# Fitting an antibody to a hydrophobic patch with charged edges

This site poses a mixed chemical problem: an antibody has to cover exposed aromatic and aliphatic side chains on a helical stretch while accommodating the polar and positively charged groups around them. The target is a START domain protein from Oxalobacter, annotated as coenzyme Q-binding protein COQ10.

Target sequence: MTIVHKSVVLSYSAEQMYALVENIEAYPSFLPWCDSVDVQRDNVNHTAVATISINFCGIRQSFSTCNVNVAPVSIQMRLVRGPFRKLDGRWIFTALNDRQCRVELHLAYEFSHFFLEKLIGPVFDIVTSSLVDSFCERAKKVYG

Starting antibody Fv: VH: EVQLVESGGGLVKPGGSLKLSCAASGFISLTDAMSWVRQTPEKRLEWVAMILVLSGDTYYPDSVKGRFTISRDNAKNTLYLQMSSLRSEDTAMYYCARKDLITNDEYWGQGTLVTVSS VL: DIQMTQSPASQSASLGESVTITCLASQTVGDDLAWYQQKPGKSPQLLIYAASNLADGVPSRFSGSGSGTKFSFKISSLQAEDFVSYYCQQIYSEVPTFGGGTKLEIK

In silico complex, binder last:
């Protein structure tokens, strides 16, 4: 079981940061490891099924999550399909004031078996450890 | 098409050494694991070695650790099993196998027989 | 090491019948269980991976189920070519291990 917890305070509103993270369709344009995405949204229930295709140093893999969105507060992600036994994730956006928020990522995952962990683990560790920084850089580009 | 052809089996005395080869045809992916699996005269299947193509990391069960070494020659597309300190319980048909850890595509050779007997 | 207890060791059945083979793991292996067929004089061939997924080209009369420690493999509507040997394997741990095998014989 791998646990990732990242937290940062940013000079952007909770609404701004939520919108960046929830806009999964934009991920291939600014995440270099993200080859493509497929997002099927249910706007009545505020859920989405997202399939993310990774290409990192020639290693190609995809996984799917079911996301439950509570705008602009949280995005909860759980595994639908992929090389994992378990994958649970949550983004939390806490308004500190009208122009600042705290962005947290909580992620827990375990690969299906020992050899798959040895193959993909290093790649996925790099991807997950850089996520919050990548969205911080994206916010600067999108919002100034 | 991937094909795997083992060679190097034969008769050897206890305490002896033998090197098995597995010639692979076709493309070997970075996501492959290559293995040796043996089948005893009692028809039990036993995994005995694995190498990850990308990292070169190797893995062994305790029954052969320190006596068997798996290796690969990238230029020749060939997998090896160096066996030493052989025992009668090492008598088996030795298969070479390839598994893509992402797609689960799997290929086996036809085996090479190793007999350890006085 | 995780021990795999496969039963029965042998079973007789007639054409068109269904059979079920079981594997019990000494500790959890999640879903990381494979089923293999082995014809006489041939190497094993993968039938099912991750407990329940059919490998490419495998007829739909083969199926697998289970998770954790108890797994089942079923052949529906037995054909003449199905009367061969079958093995389970866990690949959850650093040391993959096989069940003892089941020889299926025609009545």
């Amino acid at each position: 079981m791998t646990i990732v917890h990242k937290s940062v305070v940013l000079s952007y509103s909770a609404e701004q940061m939520y919108a960046l993270v929830e806009n999964i369709e934009a991920y291939p344009s600014f995440l270099p490891w993200c080859d493509s995405v497929d997002v099927q949204r249910d706007n009545v229930n505020h859920t989405a099924v997202a399939t993310i295709s990774i290409n990192f140093c020639g290693i190609r893999q995809s996984f799917s999550t079911c996301n439950v969105n509570v705008a602009p507060v949280s995005i909860q992600m759980r595994l639908v399909r992929g090389p994992f036994r378990k994958l649970d994730g949550r983004w939390i956006f806490t308004a500190l004031n009208d122009r600042q928020c705290r962005v947290e990522l909580h992620l827990a995952y375990e690969f299906s078996h020992f050899f798959l962990e040895k193959l993909i683990g290093p790649v996925f560790d790099i991807v997950t450890s850089s996520l919050v920084d990548s969205f911080c850089e994206r916010a600067k580009k999108v919002y100034g | 098409e991937v094909q795997l052809v083992e060679s190097g089996g034969g008769l050897v005395k206890p305490g002896g050494s033998l090197k098995l080869s597995c010639a692979a045809s076709g493309f070997i992916s970075l996501t492959d694991a290559m293995s040796w699996v043996r089948q005893t005269p009692e028809k039990r299947l036993e995994w005995v070695a694995m190498i990850l193509v990308l990292s070169g990391d190797t893995y062994y069960p305790d029954s052969v650790k320190g006596r068997f070494t798996i290796s690969r020659d990238n230029a020749k597309n060939t997998l090896y099993l160096q066996m030493s300190s052989l025992r009668s319980e090492d008598t088996a048909m030795y298969y070479c196998a390839r598994k893509d850890l992402i797609t689960n595509d799997e290929y086996w050779g036809q085996g090479t027989l190793v007999t350890v007997s006085s | 090491d995780i021990q795999m207890t496969q039963s029965p060791a042998s079973q007789s059945a007639s054409l068109g019948e269904s059979v079920t083979i079981t594997c019990l793991a000494s500790q959890t292996v999640g879903d990381d269980l494979a089923w293999y067929q082995q014809k006489p004089g041939k190497s094993p061939q993968l039938l099912i991976y991750a407990a329940s997924n059919l490998a490419d080209g495998v007829p739909s009369r083969f199926s697998g189920s289970g998770s954790g420690t108890k797994f089942s493999f079923k052949i529906s509507s037995l054909q003449a070519e199905d009367f061969v040997s079958y093995y389970c394997q866990q690949i959850y741990s650093e040391v993959p291990t096989f069940g003892g095998g089941t020889k299926l014989e025609i009545k």

Every structure here is predicted, and every change in binding is a computational model's judgment of that structure, with nothing measured. Antibody residues carry HC or LC for heavy or light chain and are numbered sequentially along each; residues without a prefix are the target's.

At the start, Phe115 lies against HC Met50, HC Tyr59, HC Leu101 and LC Pro96. Other heavy-chain residues cover Ile59, Leu119 and Ile120, while the light chain meets Arg85, His113 and Phe114. Each candidate is made from the best design so far, the working design, and compared with it.

## The Arg85 edge and the phenylalanine pair

The first candidate, LC Gly30Arg, is disfavored by the calculation. The glycine in CDR-L1 only grazes Arg85. Arginine packs against it and forms a salt bridge with Glu110, and LC Asp31 gains one with Arg85. But two positive charges now sit close together and LC Tyr92 loses its contact with Arg85, costs that seem to outweigh the gains.

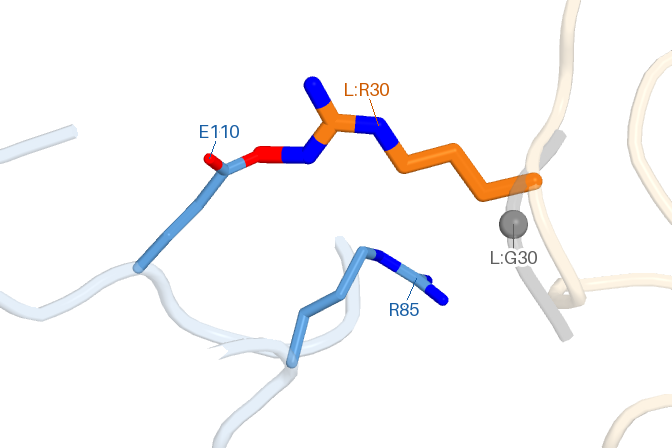
LC Gly30Arg beside Arg85 and Glu110, with the old residue in gray, the new in orange and the target in blue. These views use one predicted model apiece and draw its polar contacts as dashes; the text follows the consensus of the predictions, so the two can differ.

HC Tyr59Arg is also disfavored. The CDR-H2 tyrosine lies against both Phe114 and Phe115, and with arginine the model cannot place the antibody reliably. A flexible, charged chain is probably a poor substitute for a ring on this surface.

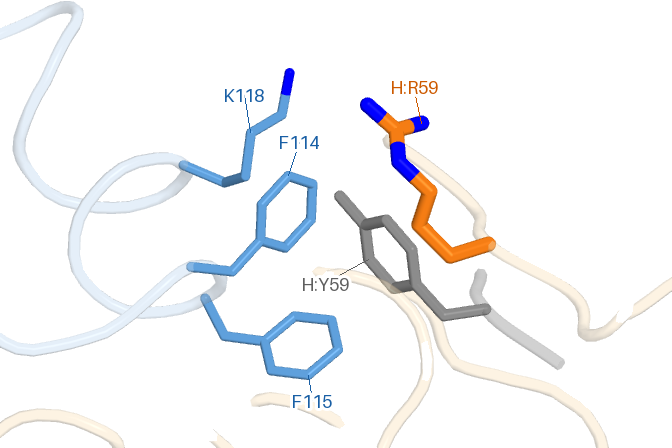
HC Tyr59Arg with Phe114, Phe115 and Lys118.

The calculation goes against HC Met50Tyr as well. Both side chains pack on Phe115, so the contacts do not explain the loss. Perhaps methionine's flexibility suits a space that a rigid ring fits less well.

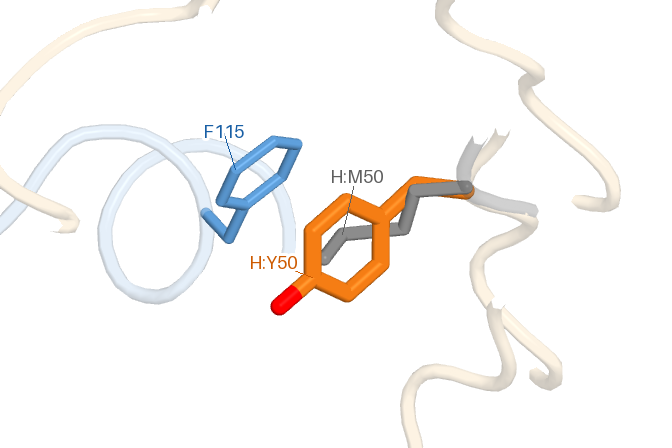
HC Met50Tyr next to Phe115.

LC Ile91Tyr, in CDR-L3, is essentially neutral. Tyrosine rests on His113 just as isoleucine does and finds no new partner, so isoleucine stays.

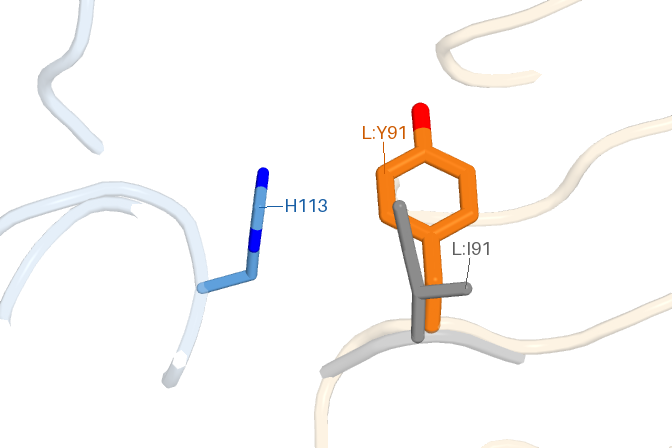
LC Ile91Tyr next to His113.

HC Tyr59Met comes out disfavored. The ring's packing on the two phenylalanines again gives way to an uncertain pose. Since methionine is nonpolar, hydrophobicity alone appears insufficient, and the flat aromatic shape may be what matters.

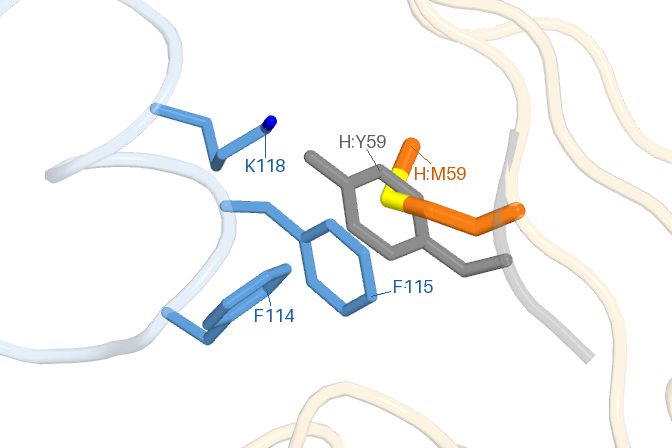
HC Tyr59Met with Phe114, Phe115 and Lys118.

## The two flanks of the helix

HC Leu30Tyr + HC Leu54Tyr + LC Asp32Lys + LC Ser93Asp is strongly disfavored, and no dependable complex emerges. Beforehand, HC Leu54 packs on Ile59 and Leu119, LC Asp32 pairs with Arg85, and the other two touch the target only lightly. Lysine facing Arg85 is a plausible liability, but the four swaps cannot be separated.

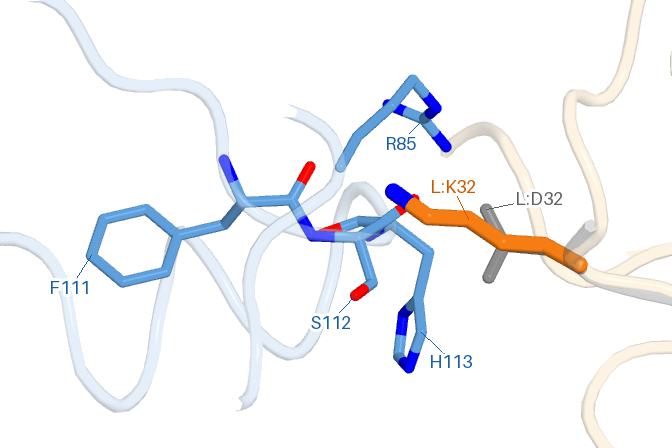
LC Asp32Lys, laid onto the earlier design's pose, with Arg85, Phe111, Ser112 and His113.

LC Gly30Tyr is favored by the calculation and becomes the working design. Tyrosine turns the glycine's glancing contact into packing on Arg85, while LC Tyr92 picks up His113 and HC Leu52 picks up Lys118. Arginine at this position also reaches Arg85, so the likely difference is that a neutral ring supplies the contact without the repulsion.

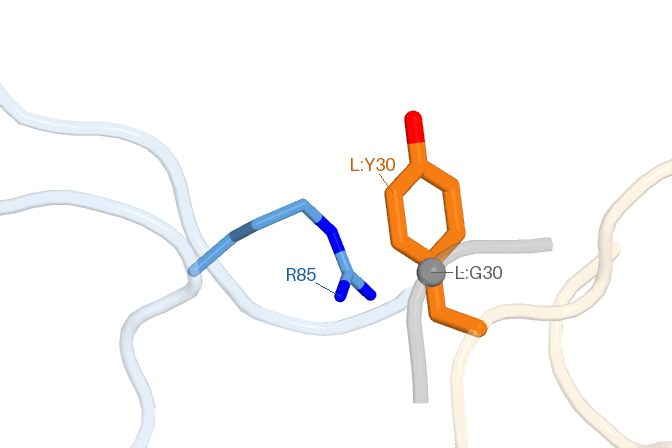
LC Gly30Tyr beside Arg85.

The calculation is indifferent to HC Leu101Ile in CDR-H3. Isoleucine keeps the packing on Phe115 and Leu119 and adds Leu116, with no clear benefit. Either aliphatic shape seems to serve, and leucine is retained.

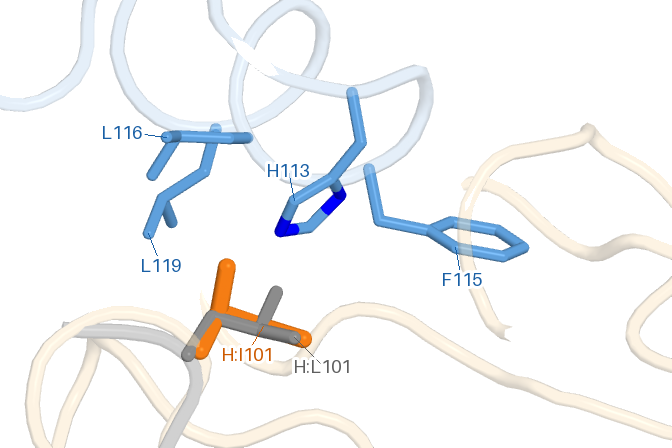
HC Leu101Ile with His113, Phe115, Leu116 and Leu119.

HC Leu52Asp is heavily disfavored. Leucine packs on Lys118, and one might expect aspartate to offer a salt bridge, yet the predicted pose becomes unreliable. Much of a lysine side chain is hydrocarbon, and a short carboxylate would cover that poorly and be costly to bury.

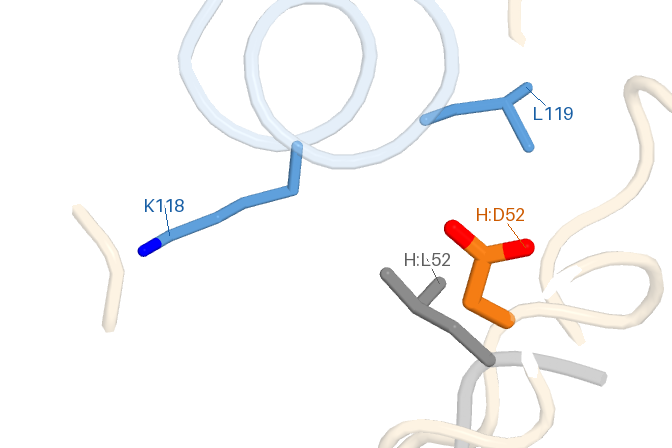
HC Leu52Asp near Lys118 and Leu119.

With HC Leu54Met + HC Tyr59Ile + LC Ile91Met + LC Glu94Phe, the calculation turns sharply unfavorable and settles on no clear pose. The original residues meet Ile59, the phenylalanine pair, His113 (marginally) and Phe114, respectively. Losing the HC Tyr59 ring fits the earlier results, though any of the four swaps could contribute.

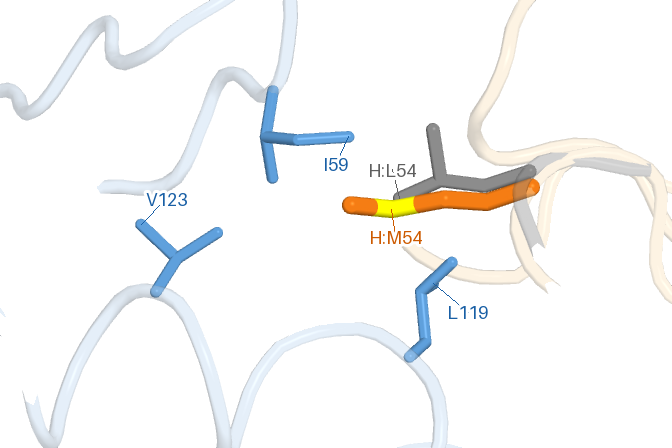
HC Leu54Met with Ile59, Leu119 and Val123.

## The Ser112 loop and Phe115

LC Asp32Asn is favored and joins LC Tyr30 in the working design. The aspartate's salt bridge with Arg85 gives way to a hydrogen bond from asparagine to the backbone of Ser112, and packing on His113 persists. An amide can donate a hydrogen bond, which a carboxylate cannot, and it is cheaper to remove from water. Those advantages may outweigh the ion pair.

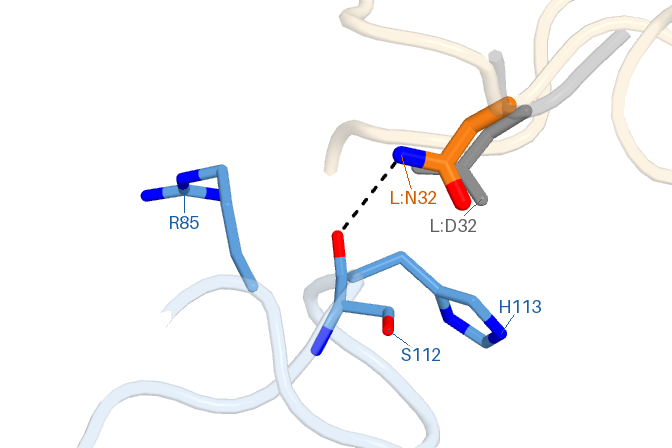
LC Asp32Asn with Arg85, Ser112 and His113.

LC Pro96Ile makes little difference to the calculation. Both residues pack on Phe115, suggesting that a compact nonpolar side chain is enough at this CDR-L3 position. Proline stays.

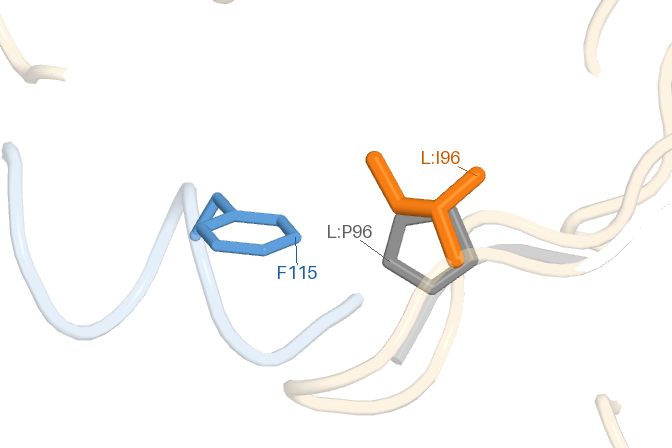
LC Pro96Ile next to Phe115.

LC Pro96Phe is disfavored. The ring still contacts Phe115, but HC Leu52 trades its contact with Lys118 for one with Phe115. The extra bulk probably alters how the helix sits between the chains.

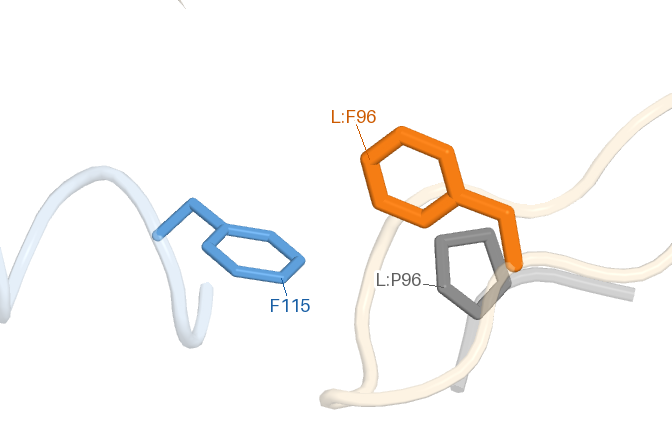
LC Pro96Phe next to Phe115.

## From Ile59 to Phe114 and Lys118

The calculation favors HC Leu54Ala + HC Ser55Thr + HC Asp105Arg + LC Val29Ile, and all four swaps enter the working design. HC Ala54 keeps the contact with Ile59 but gives up Leu119, as HC Ile102 also does. HC Thr55 brushes Lys118, which the serine did not reach steadily, and HC Leu30 gains packing on Gly58. The other two positions make no consistent target contact before or after. A smaller residue may let the heavy chain settle toward Gly58, but no single swap can be credited.

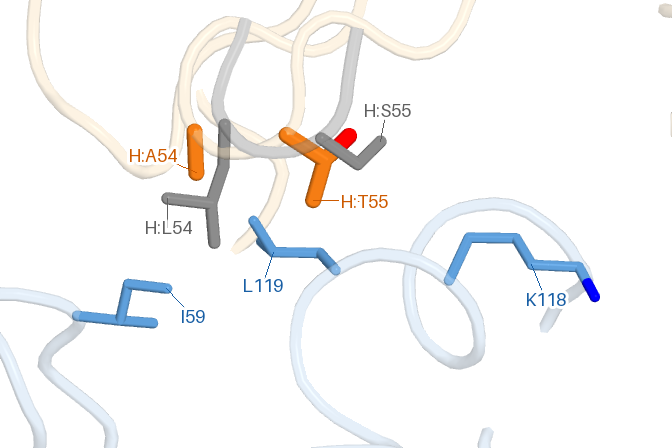
HC Leu54Ala and HC Ser55Thr with Ile59, Lys118 and Leu119.

LC Ile91Leu is neither favored nor disfavored to any real degree. By now the isoleucine packs on Phe115, and leucine does the same. The position appears tolerant, and it is left unchanged.

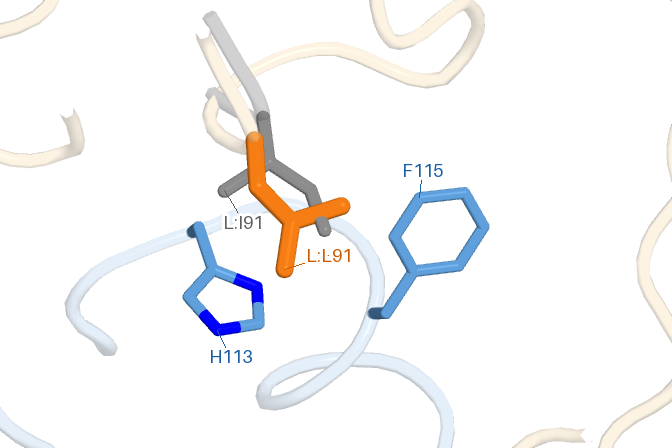
LC Ile91Leu with His113 and Phe115.

LC Glu94Phe, tried alone, is disfavored by the calculation. Glutamate packs on Phe114, whereas phenylalanine reaches both Phe114 and Phe115, and HC Ile102 regains Leu119. These added contacts do not account for the result; possibly a polar end is useful here.

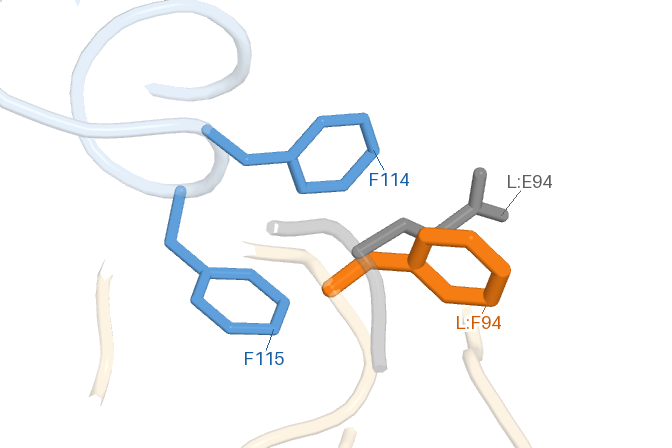
LC Glu94Phe with Phe114 and Phe115.

HC Leu52Trp is disfavored by a wide margin. Leucine's contact with Lys118 is replaced by a complex the model cannot resolve with confidence. Taken with the aspartate result, this suggests a position that needs both nonpolar character and moderate size.

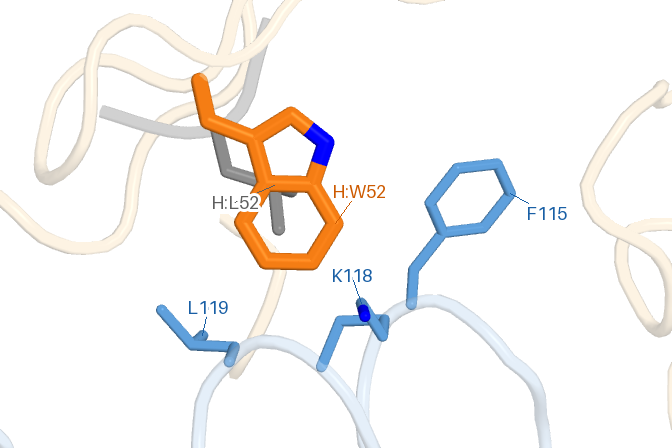
HC Leu52Trp with Phe115, Lys118 and Leu119.

## The whole interface

The best design overall carries HC Leu54Ala + HC Ser55Thr + HC Asp105Arg + LC Val29Ile + LC Gly30Tyr + LC Asp32Asn. The calculation strongly favors it over the start and predicts its interface with confidence.

Final antibody Fv: VH: EVQLVESGGGLVKPGGSLKLSCAASGFISLTDAMSWVRQTPEKRLEWVAMILVATGDTYYPDSVKGRFTISRDNAKNTLYLQMSSLRSEDTAMYYCARKDLITNREYWGQGTLVTVSS VL: DIQMTQSPASQSASLGESVTITCLASQTIYDNLAWYQQKPGKSPQLLIYAASNLADGVPSRFSGSGSGTKFSFKISSLQAEDFVSYYCQQIYSEVPTFGGGTKLEIK

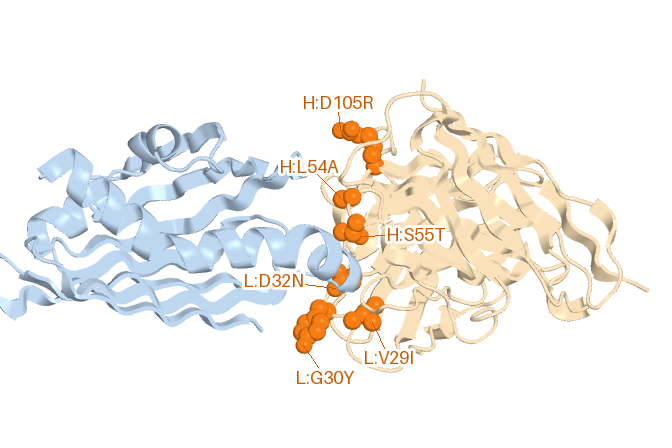
The final complex, with the target in pale blue, the antibody in pale orange and side chains changed from the start as orange spheres.

The predictions favor a close nonpolar fit around Phe115, supplied by HC Met50, HC Leu101, LC Ile91 and LC Pro96, with the HC Tyr59 ring spanning Phe114 and Phe115. LC Tyr92 adds packing on His113 and a backbone-to-backbone hydrogen bond with Phe114. Similar aliphatic residues are tolerated at HC 101, LC 91 and LC 96, but rings are best avoided at HC 50 and LC 96, and glutamate is preferred to phenylalanine at LC 94.

Along the heavy-chain flank, Lys118 calls for a medium-sized hydrophobic partner such as HC Leu52. HC Thr31 and HC Ile102 cover Leu119 and Ile120, while HC Leu30 and HC Ala54 meet Ile59, the alanine supported only as part of its group of swaps.

At the polar edge, the predictions prefer neutral partners: tyrosine at LC 30 against Arg85, and asparagine at LC 32 for the Ser112 backbone. They argue against positive charge beside Arg85, against giving up the HC Tyr59 ring, and against an acid or a bulky ring at HC 52.